Biochemist: The target is a bacterial Nudix hydrolase domain-containing protein: MAHITRGEAEDRLATWSRREIDNSDGRLRASAVAITVIHRAGVPGIWVLKRPASMRNHAAQFALPGGRLDPGETARGAALRELDEELGIALGDDAVVGVLDDYETRSGYLMTPIVCWVDGDPEITPNPDEVQNVFFVTFNDLAAAPRFISIAESDRPVIQLPIANSLVHAPTAAVIYQFAQVVLAGLKTRVYDLEQPVFAWK

The starting nanobody, numbered sequentially along its chain, is: QVQLQESGGGLVQAGGSLRLSCKASGISVSSASTTWYRQAPGKERELVALIDTDGSTYTVDSVKGRFTISRDNVQNTVYLEMNNLKPEDTAVYYCNAQISGSPPGYWGQGTQVTVSS

Here is the predicted structure of the unmutated complex.
Amino acid sequence: MAHITRGEAEDRLATWSRREIDNSDGRLRASAVAITVIHRAGVPGIWVLKRPASMRNHAAQFALPGGRLDPGETARGAALRELDEELGIALGDDAVVGVLDDYETRSGYLMTPIVCWVDGDPEITPNPDEVQNVFFVTFNDLAAAPRFISIAESDRPVIQLPIANSLVHAPTAAVIYQFAQVVLAGLKTRVYDLEQPVFAWK
Amino acid sequence: QVQLQESGGGLVQAGGSLRLSCKASGISVSSASTTWYRQAPGKERELVALIDTDGSTYTVDSVKGRFTISRDNVQNTVYLEMNNLKPEDTAVYYCNAQISGSPPGYWGQGTQVTVSS
């Protein structure tokens, strides 16, 4: 799993028929997240964040860099802007290797995951207003199978992904799981039907 | 100062059982997530089991139903109960404890588990 090149990732994403949610009626709040592949001492992985406990929304939750789209902004543009604002990583369009499926959150967000690929280890400057901690999650960490559980509140399975020394949940876990399955493992996995835990519905 | 000490490893016949302990000092195991990893010679370290701060647990498919992770807050210790051991479980087992928001956490020195056929 750990030996995929940028070119192989690009090829898999170029042939991926991503699921797009029609939001022409504005029902959902558009957002984008960045799956940012970096290589630390030759070890590939992605950055995962933990939000500060003091944040009004998403307090103390695991997240990918990302946020709401500004008016007129593309999902790609938003992901790159948020990555810079939150971690200080300034990437151009040439770092983007593809886009995965839209995910609709219980809280009314449309979340578009943008995959970025950096062959190096750019310095990060986490913004303490939005980032409590950063976690380097290696591709080998992503090989661990998720746990799927049932809850009384939904007929959709709740995903738990054992990364960042925690059980990480949807939406973040669903998006990361699709990245691992489709980009790293070459599978056709969809995640739109995976459920968030009830504490994360707001 | 935070320290983790693994114990309970050793040589056991296939089908046997062992209980590994990860005793913590300098942190409370109830306030940390604890992960057991293993590393066989010439292989990369792999996740085996995890217990999160809320008590939720995870075990990888290769050991599911055979290994159980648990936590004893009074003894400040996390356990890995290993049953029906197989030769492929042979490895050095390490615990890692991560205080909330403090990566990369703390590592123990490891304990050897050897399963003979």

Structural biologist: None of these binders has been made or assayed, so every structure and every effect on binding is a prediction.

Biochemist: What happens in the first round, with I99P + G101N?

Structural biologist: The pair is expected to help and becomes the working design. In CDR3, position 99 makes no lasting contact as either residue. G101 gives up a backbone hydrogen bond to target N133, while the new asparagine hydrogen-bonds to and rests against target K50. Binder Y37 also gains a hydrogen bond to target N165. Proline may stiffen the loop, but neither substitution can take the credit alone.

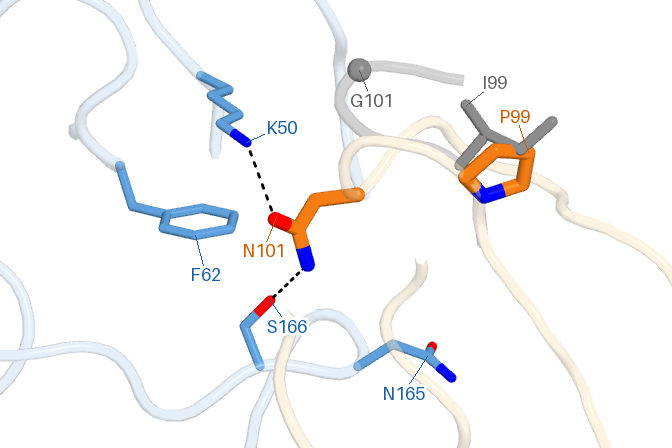
G101N and I99P near target K50, F62, N165 and S166, with old side chains gray, new ones orange and target residues blue. In every panel, a dashed line is a polar contact in that particular model; the description keeps to bonds found in a majority of the models.

Biochemist: Starting from there, what about D52E + Q98R + N101G?

Structural biologist: That is expected to hurt badly, leaving no reliable binding arrangement. In the working design, D52 in CDR2 lies against target S166 and hydrogen-bonds to the backbone of target L167, while Q98 in CDR3 rests on target N165. Both side chains grow longer, which may crowd that patch, and glycine removes the side chain that meets target K50.

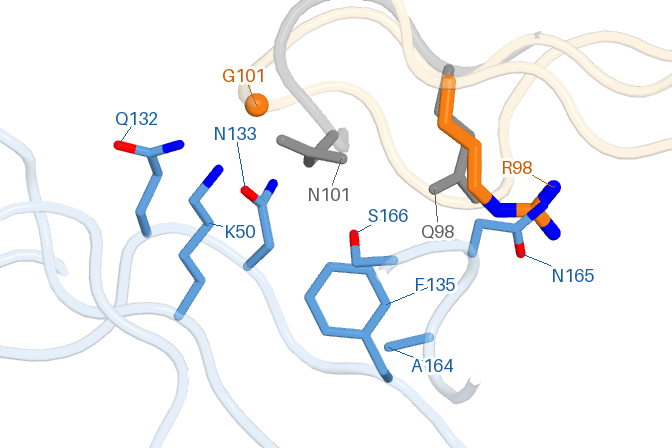
Q98R and N101G overlaid on the earlier pose, near target K50, N133, F135 and N165.

Biochemist: And L50T + S100R?

Structural biologist: They are expected to hurt severely, and the binder has no dependable placement. Its L50, in CDR2, sits against target S166 and L167, where a smaller, polar threonine would offer less nonpolar surface. S100 in CDR3 bonds through its backbone to target K50, so arginine might bring like charges together.

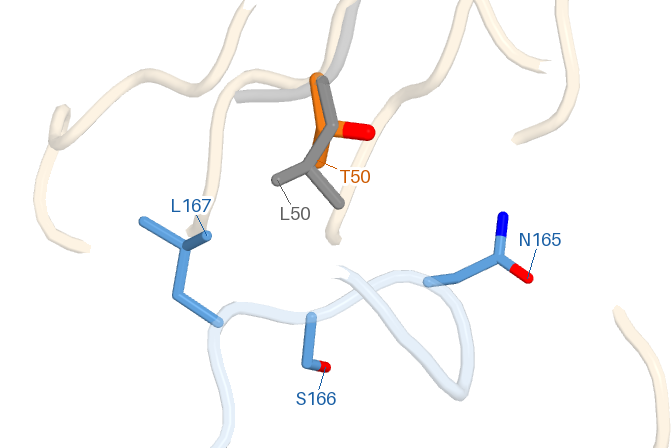
L50T overlaid on the earlier pose, beside target N165, S166 and L167.

Biochemist: How does S56R + P103N fare?

Structural biologist: It is expected to hurt a great deal, with no trustworthy complex to inspect. S56 in CDR2 only grazes target L167, but P103 in CDR3 lies against target N133 and F135. Asparagine would replace a rigid, nonpolar ring with a polar group beside that phenylalanine. The added bulk and positive charge at 56 could also be responsible.

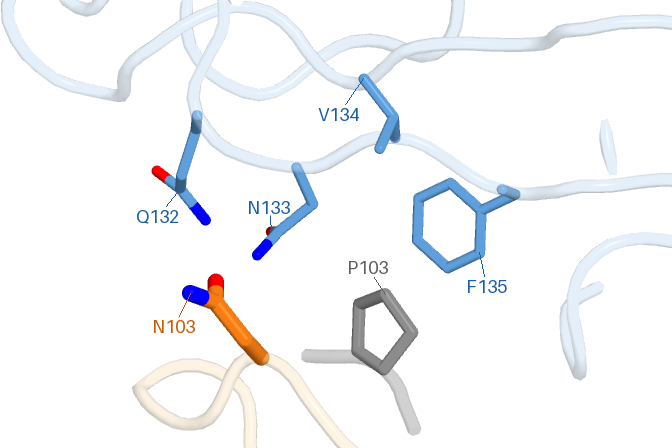
P103N overlaid on the earlier pose, beside target Q132, N133, V134 and F135.

Biochemist: Next is T35I + Y58S + P103I.

Structural biologist: Expect these to hurt heavily, since no convincing pose emerges. T35 in CDR1 hydrogen-bonds to target N165, which isoleucine's side chain cannot do. Y58 in CDR2 spreads over target A145, R147, P162 and L167 and hydrogen-bonds to the A145 backbone. Serine is probably too small to cover that surface, and the binder loses its proline at 103 as well.

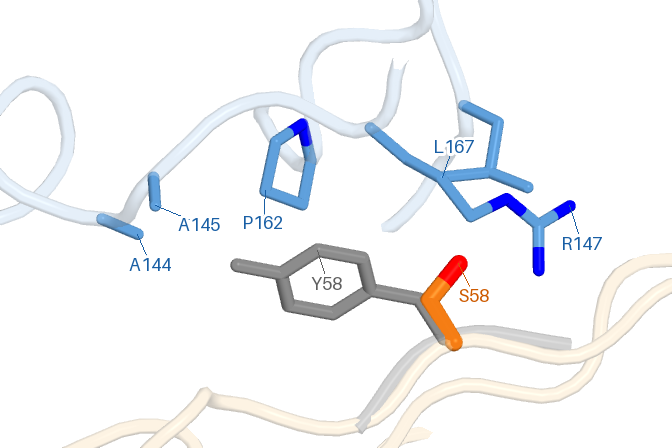
Y58S overlaid on the earlier pose, near target A145, R147, P162 and L167.

Biochemist: What of Y58L + N101S + P103T?

Structural biologist: This set is also expected to hurt greatly, and where it binds is uncertain. Leucine keeps binder position 58 hydrophobic but lacks a flat ring to lay over target P162 and L167. Serine may fall short of target K50, and threonine removes the proline ring beside target F135. Any of these could matter.

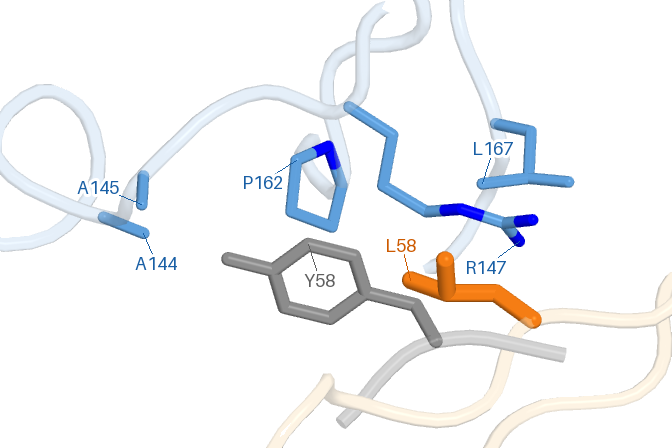
Y58L with target A145, R147, P162 and L167.

Biochemist: And Y58H + P103L?

Structural biologist: Together they are expected to hurt sharply, again without a credible complex. Histidine keeps a ring at binder position 58, though a smaller, more polar one that may suit target P162 and L167 less well. Leucine keeps 103 nonpolar but releases proline's constraint on the backbone. Because both positions change, I cannot separate their effects.

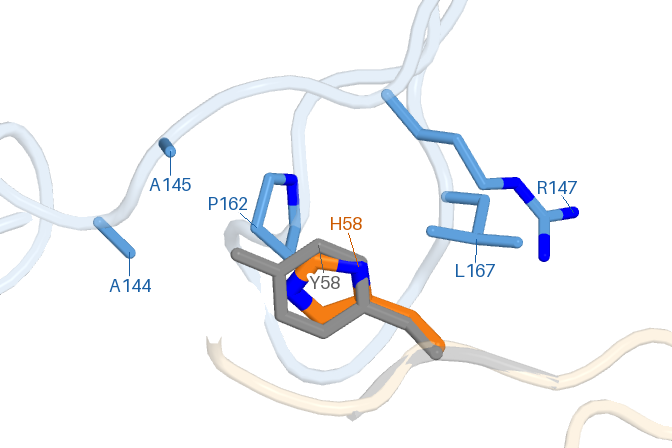
Y58H overlaid on the earlier pose, near target A145, R147, P162 and L167.

Biochemist: What does Y58F + N101G do?

Structural biologist: It is expected to help, and it becomes the working design. F58 loses tyrosine's contact with target A145, including the hydrogen bond, but still covers R147, P162 and L167. That suggests the ring matters more than the hydroxyl. Back to glycine, binder position 101 leaves target K50 and just brushes F135, while framework R45 gains a backbone hydrogen bond to target N140. The lost bonds are evidently dispensable here, though the contacts don't clearly explain the gain.

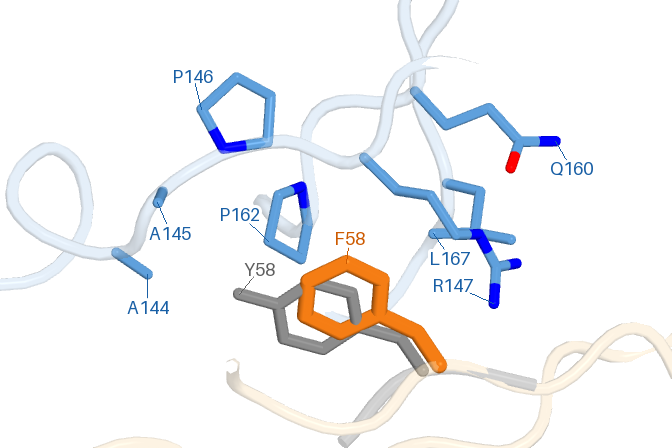
Y58F with target A145, R147, Q160, P162 and L167.

Biochemist: From that design, how about D52E + G101R + P103I?

Structural biologist: Those are expected to hurt substantially, and the binder's placement becomes unreliable. D52 hydrogen-bonds to target S166 and the L167 backbone, a geometry that longer glutamate could disturb. In CDR3, a large arginine replaces the glycine near target F135, and the proline lying against that same residue goes too, so the loop may no longer fit.

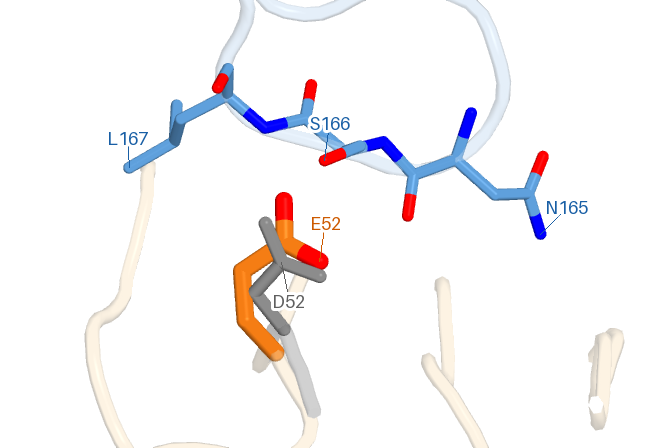
D52E overlaid on the earlier pose, beside target N165, S166 and L167.

Biochemist: Then S33Q + T57Q + Q98F?

Structural biologist: The trio is expected to hurt a lot and gives no well-defined complex. S33 in CDR1 hydrogen-bonds to the backbone of target N165, and both it and binder Q98 press against that residue. Enlarging both may overfill the space. T57 in CDR2 bonds to target R147 through its backbone, which glutamine could in principle still do.

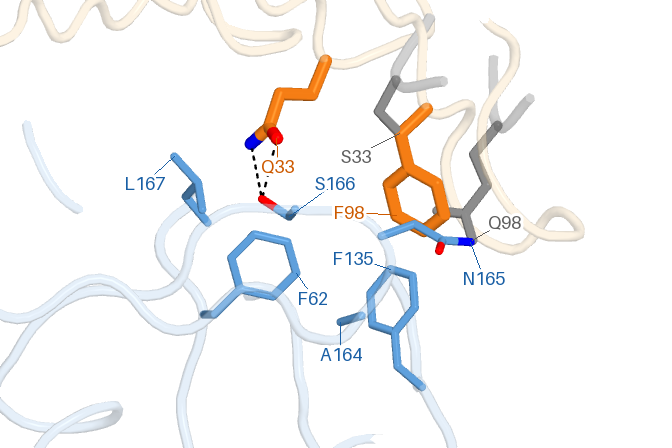
Q98F and S33Q near target F135, N165, S166 and L167.

Biochemist: What is the prediction for D52E + S56D?

Structural biologist: They are expected to hurt markedly, with no pose I would trust. The substitutions lengthen the acid that bonds to target S166 and L167 and add another where serine only skims L167. Nearby negative charges might strain CDR2 in this setting, but the contacts don't settle the cause.

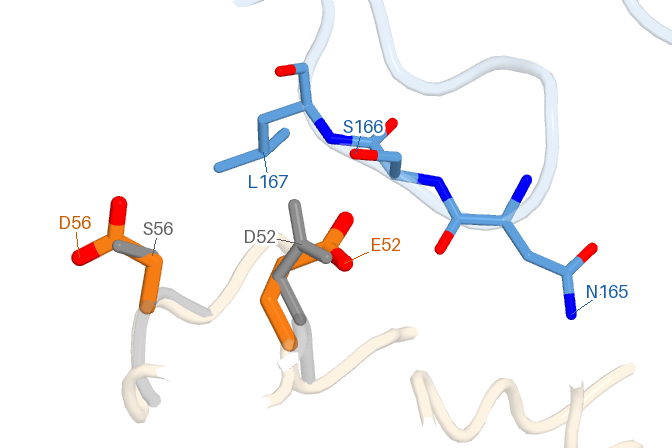
D52E and S56D overlaid on the earlier pose, near target N165, S166 and L167.

Biochemist: And D52E + G105D?

Structural biologist: This pair is expected to hurt, though less drastically, and the working design stays. E52 keeps aspartate's hydrogen bonds to target S166 and L167, but the binder shifts. D105 in CDR3 bonds to target N165, where glycine made no lasting contact, and binder Q98 reaches target K50 and F135. Meanwhile, binder T35 loses its bond to N165, and binder L50 and P103 come off target P162 and F135, respectively. The new contacts apparently don't repay those losses.

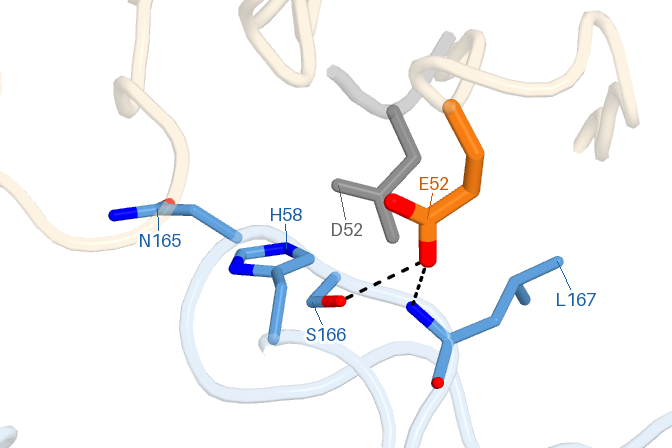
D52E with target H58, N165, S166 and L167.

Biochemist: How about T35I + D52L + S102Q?

Structural biologist: Expect it to hurt considerably, as no reliable arrangement remains. Nonpolar side chains cannot make the hydrogen bonds that binder T35 and D52 form with target N165, S166 and L167, and they may bury polar groups without partners. S102 in CDR3 only grazes target N133, so the contacts say little about glutamine there.

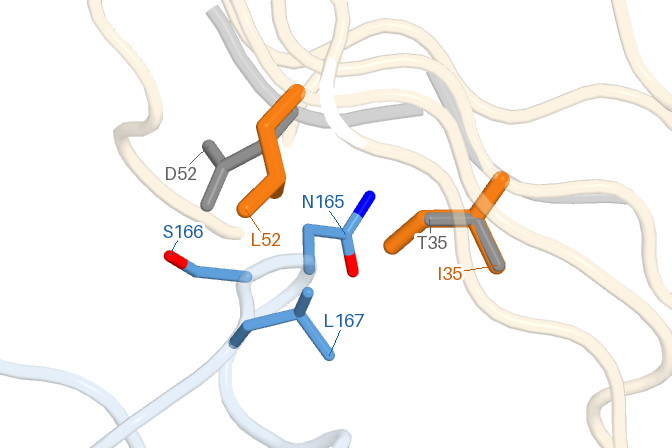
D52L and T35I overlaid on the earlier pose, beside target N165, S166 and L167.

Biochemist: What comes of S33G + D52E + G105D?

Structural biologist: This combination is expected to help and becomes the working design. It differs from the unfavorable D52E + G105D only by S33G, so glycine makes the difference in this background. G33 gives up serine's hydrogen bond and only brushes target N165, perhaps making room for E52, which keeps its bonds and now also lies against target L167. D105 has no lasting contact.

As the pose shifts, binder Y37 loses its bond to N165. Binder Q98 moves from N165 to target F135 and bonds to the V134 backbone. P99 gains a backbone bond to target N133, which binder P103 leaves.

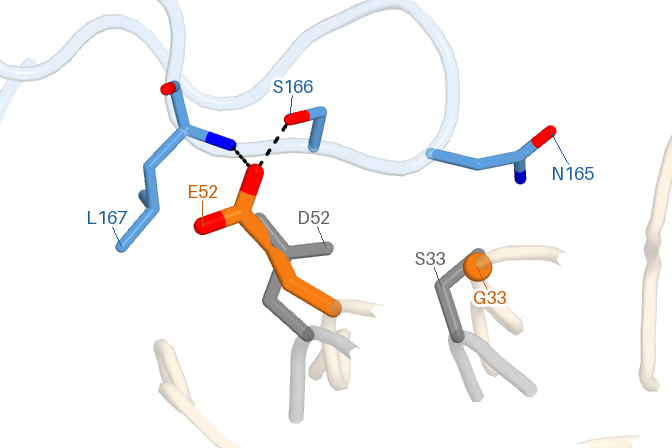
D52E and S33G beside target N165, S166 and L167.

Biochemist: And S28T + S56D + S100V?

Structural biologist: These are expected to help as well, and they are carried forward. D56 trades serine's faint touch on target L167 for a salt bridge with target R147. V100 settles against target Q132, which serine only skimmed, while position 28 in CDR1 makes no lasting contact either way. Binder E44 gains a hydrogen bond to target H3, and binder P104 replaces P103 against target W47. Binder Q98 and P103 both lose their contact with target V134.

The salt bridge is a plausible contributor, though nothing isolates it. D56 and E52 fare badly together earlier, so their value seems to depend on the surrounding residues.

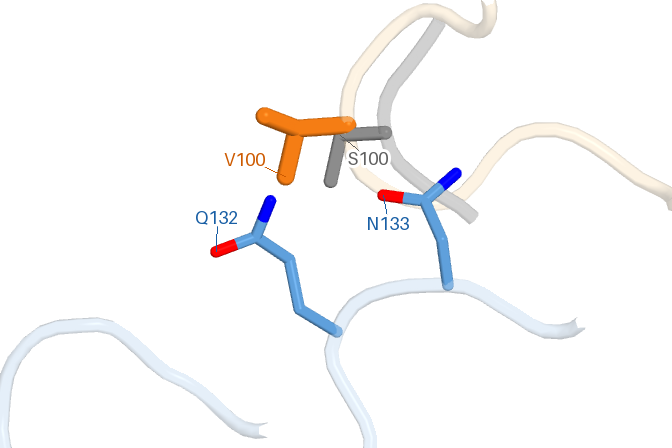
S100V beside target Q132 and N133.

Biochemist: Which design is best overall?

Structural biologist: That one, carrying S28T + S33G + D52E + S56D + Y58F + I99P + S100V + G105D. It is expected to bind far better than the start, and its interface is predicted with confidence: QVQLQESGGGLVQAGGSLRLSCKASGITVSSAGTTWYRQAPGKERELVALIETDGDTFTVDSVKGRFTISRDNVQNTVYLEMNNLKPEDTAVYYCNAQPVGSPPDYWGQGTQVTVSS

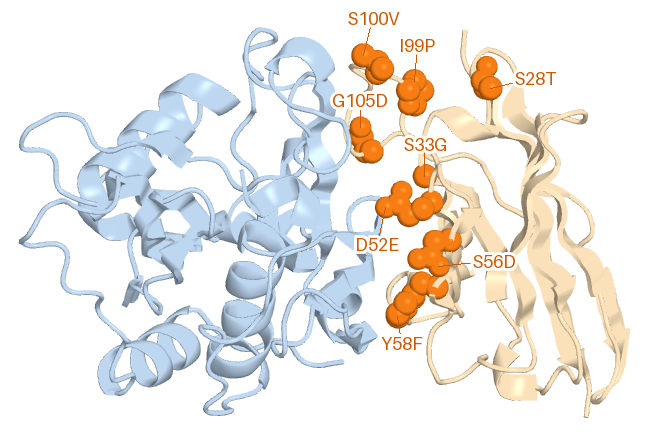
The whole final complex, with the target pale blue, the binder pale orange and side chains that differ from the start as orange spheres.

Biochemist: So what does this target want from a binder?

Structural biologist: The predictions favor polar partners for target N165, S166 and L167. Binder T35 and N96 hydrogen-bond to N165, and an acid at 52 bonds to S166 and the L167 backbone, with glutamate favored only alongside glycine at 33. Around target P162 they favor nonpolar cover from binder L47, L50 and a phenyl ring at 58. Target R147 pairs with binder D56 and the T57 backbone.

In CDR3, Q98 rests on target F135, V100 on Q132 and P104 on W47, while the backbones of P99 and G101 bond to N133 and Q132. Framework E44 and R45 extend the interface to target H3 and N140.

The predictions argue against nonpolar residues at binder 35 and 52, smaller side chains in place of the phenyl ring at 58, extra bulk at 33 and 98, and arginine at 56, 100 or 101. They also favor keeping P103, perhaps for loop shape, since it ends with no steady contact. These warnings all come from combined substitutions, so each is an inference.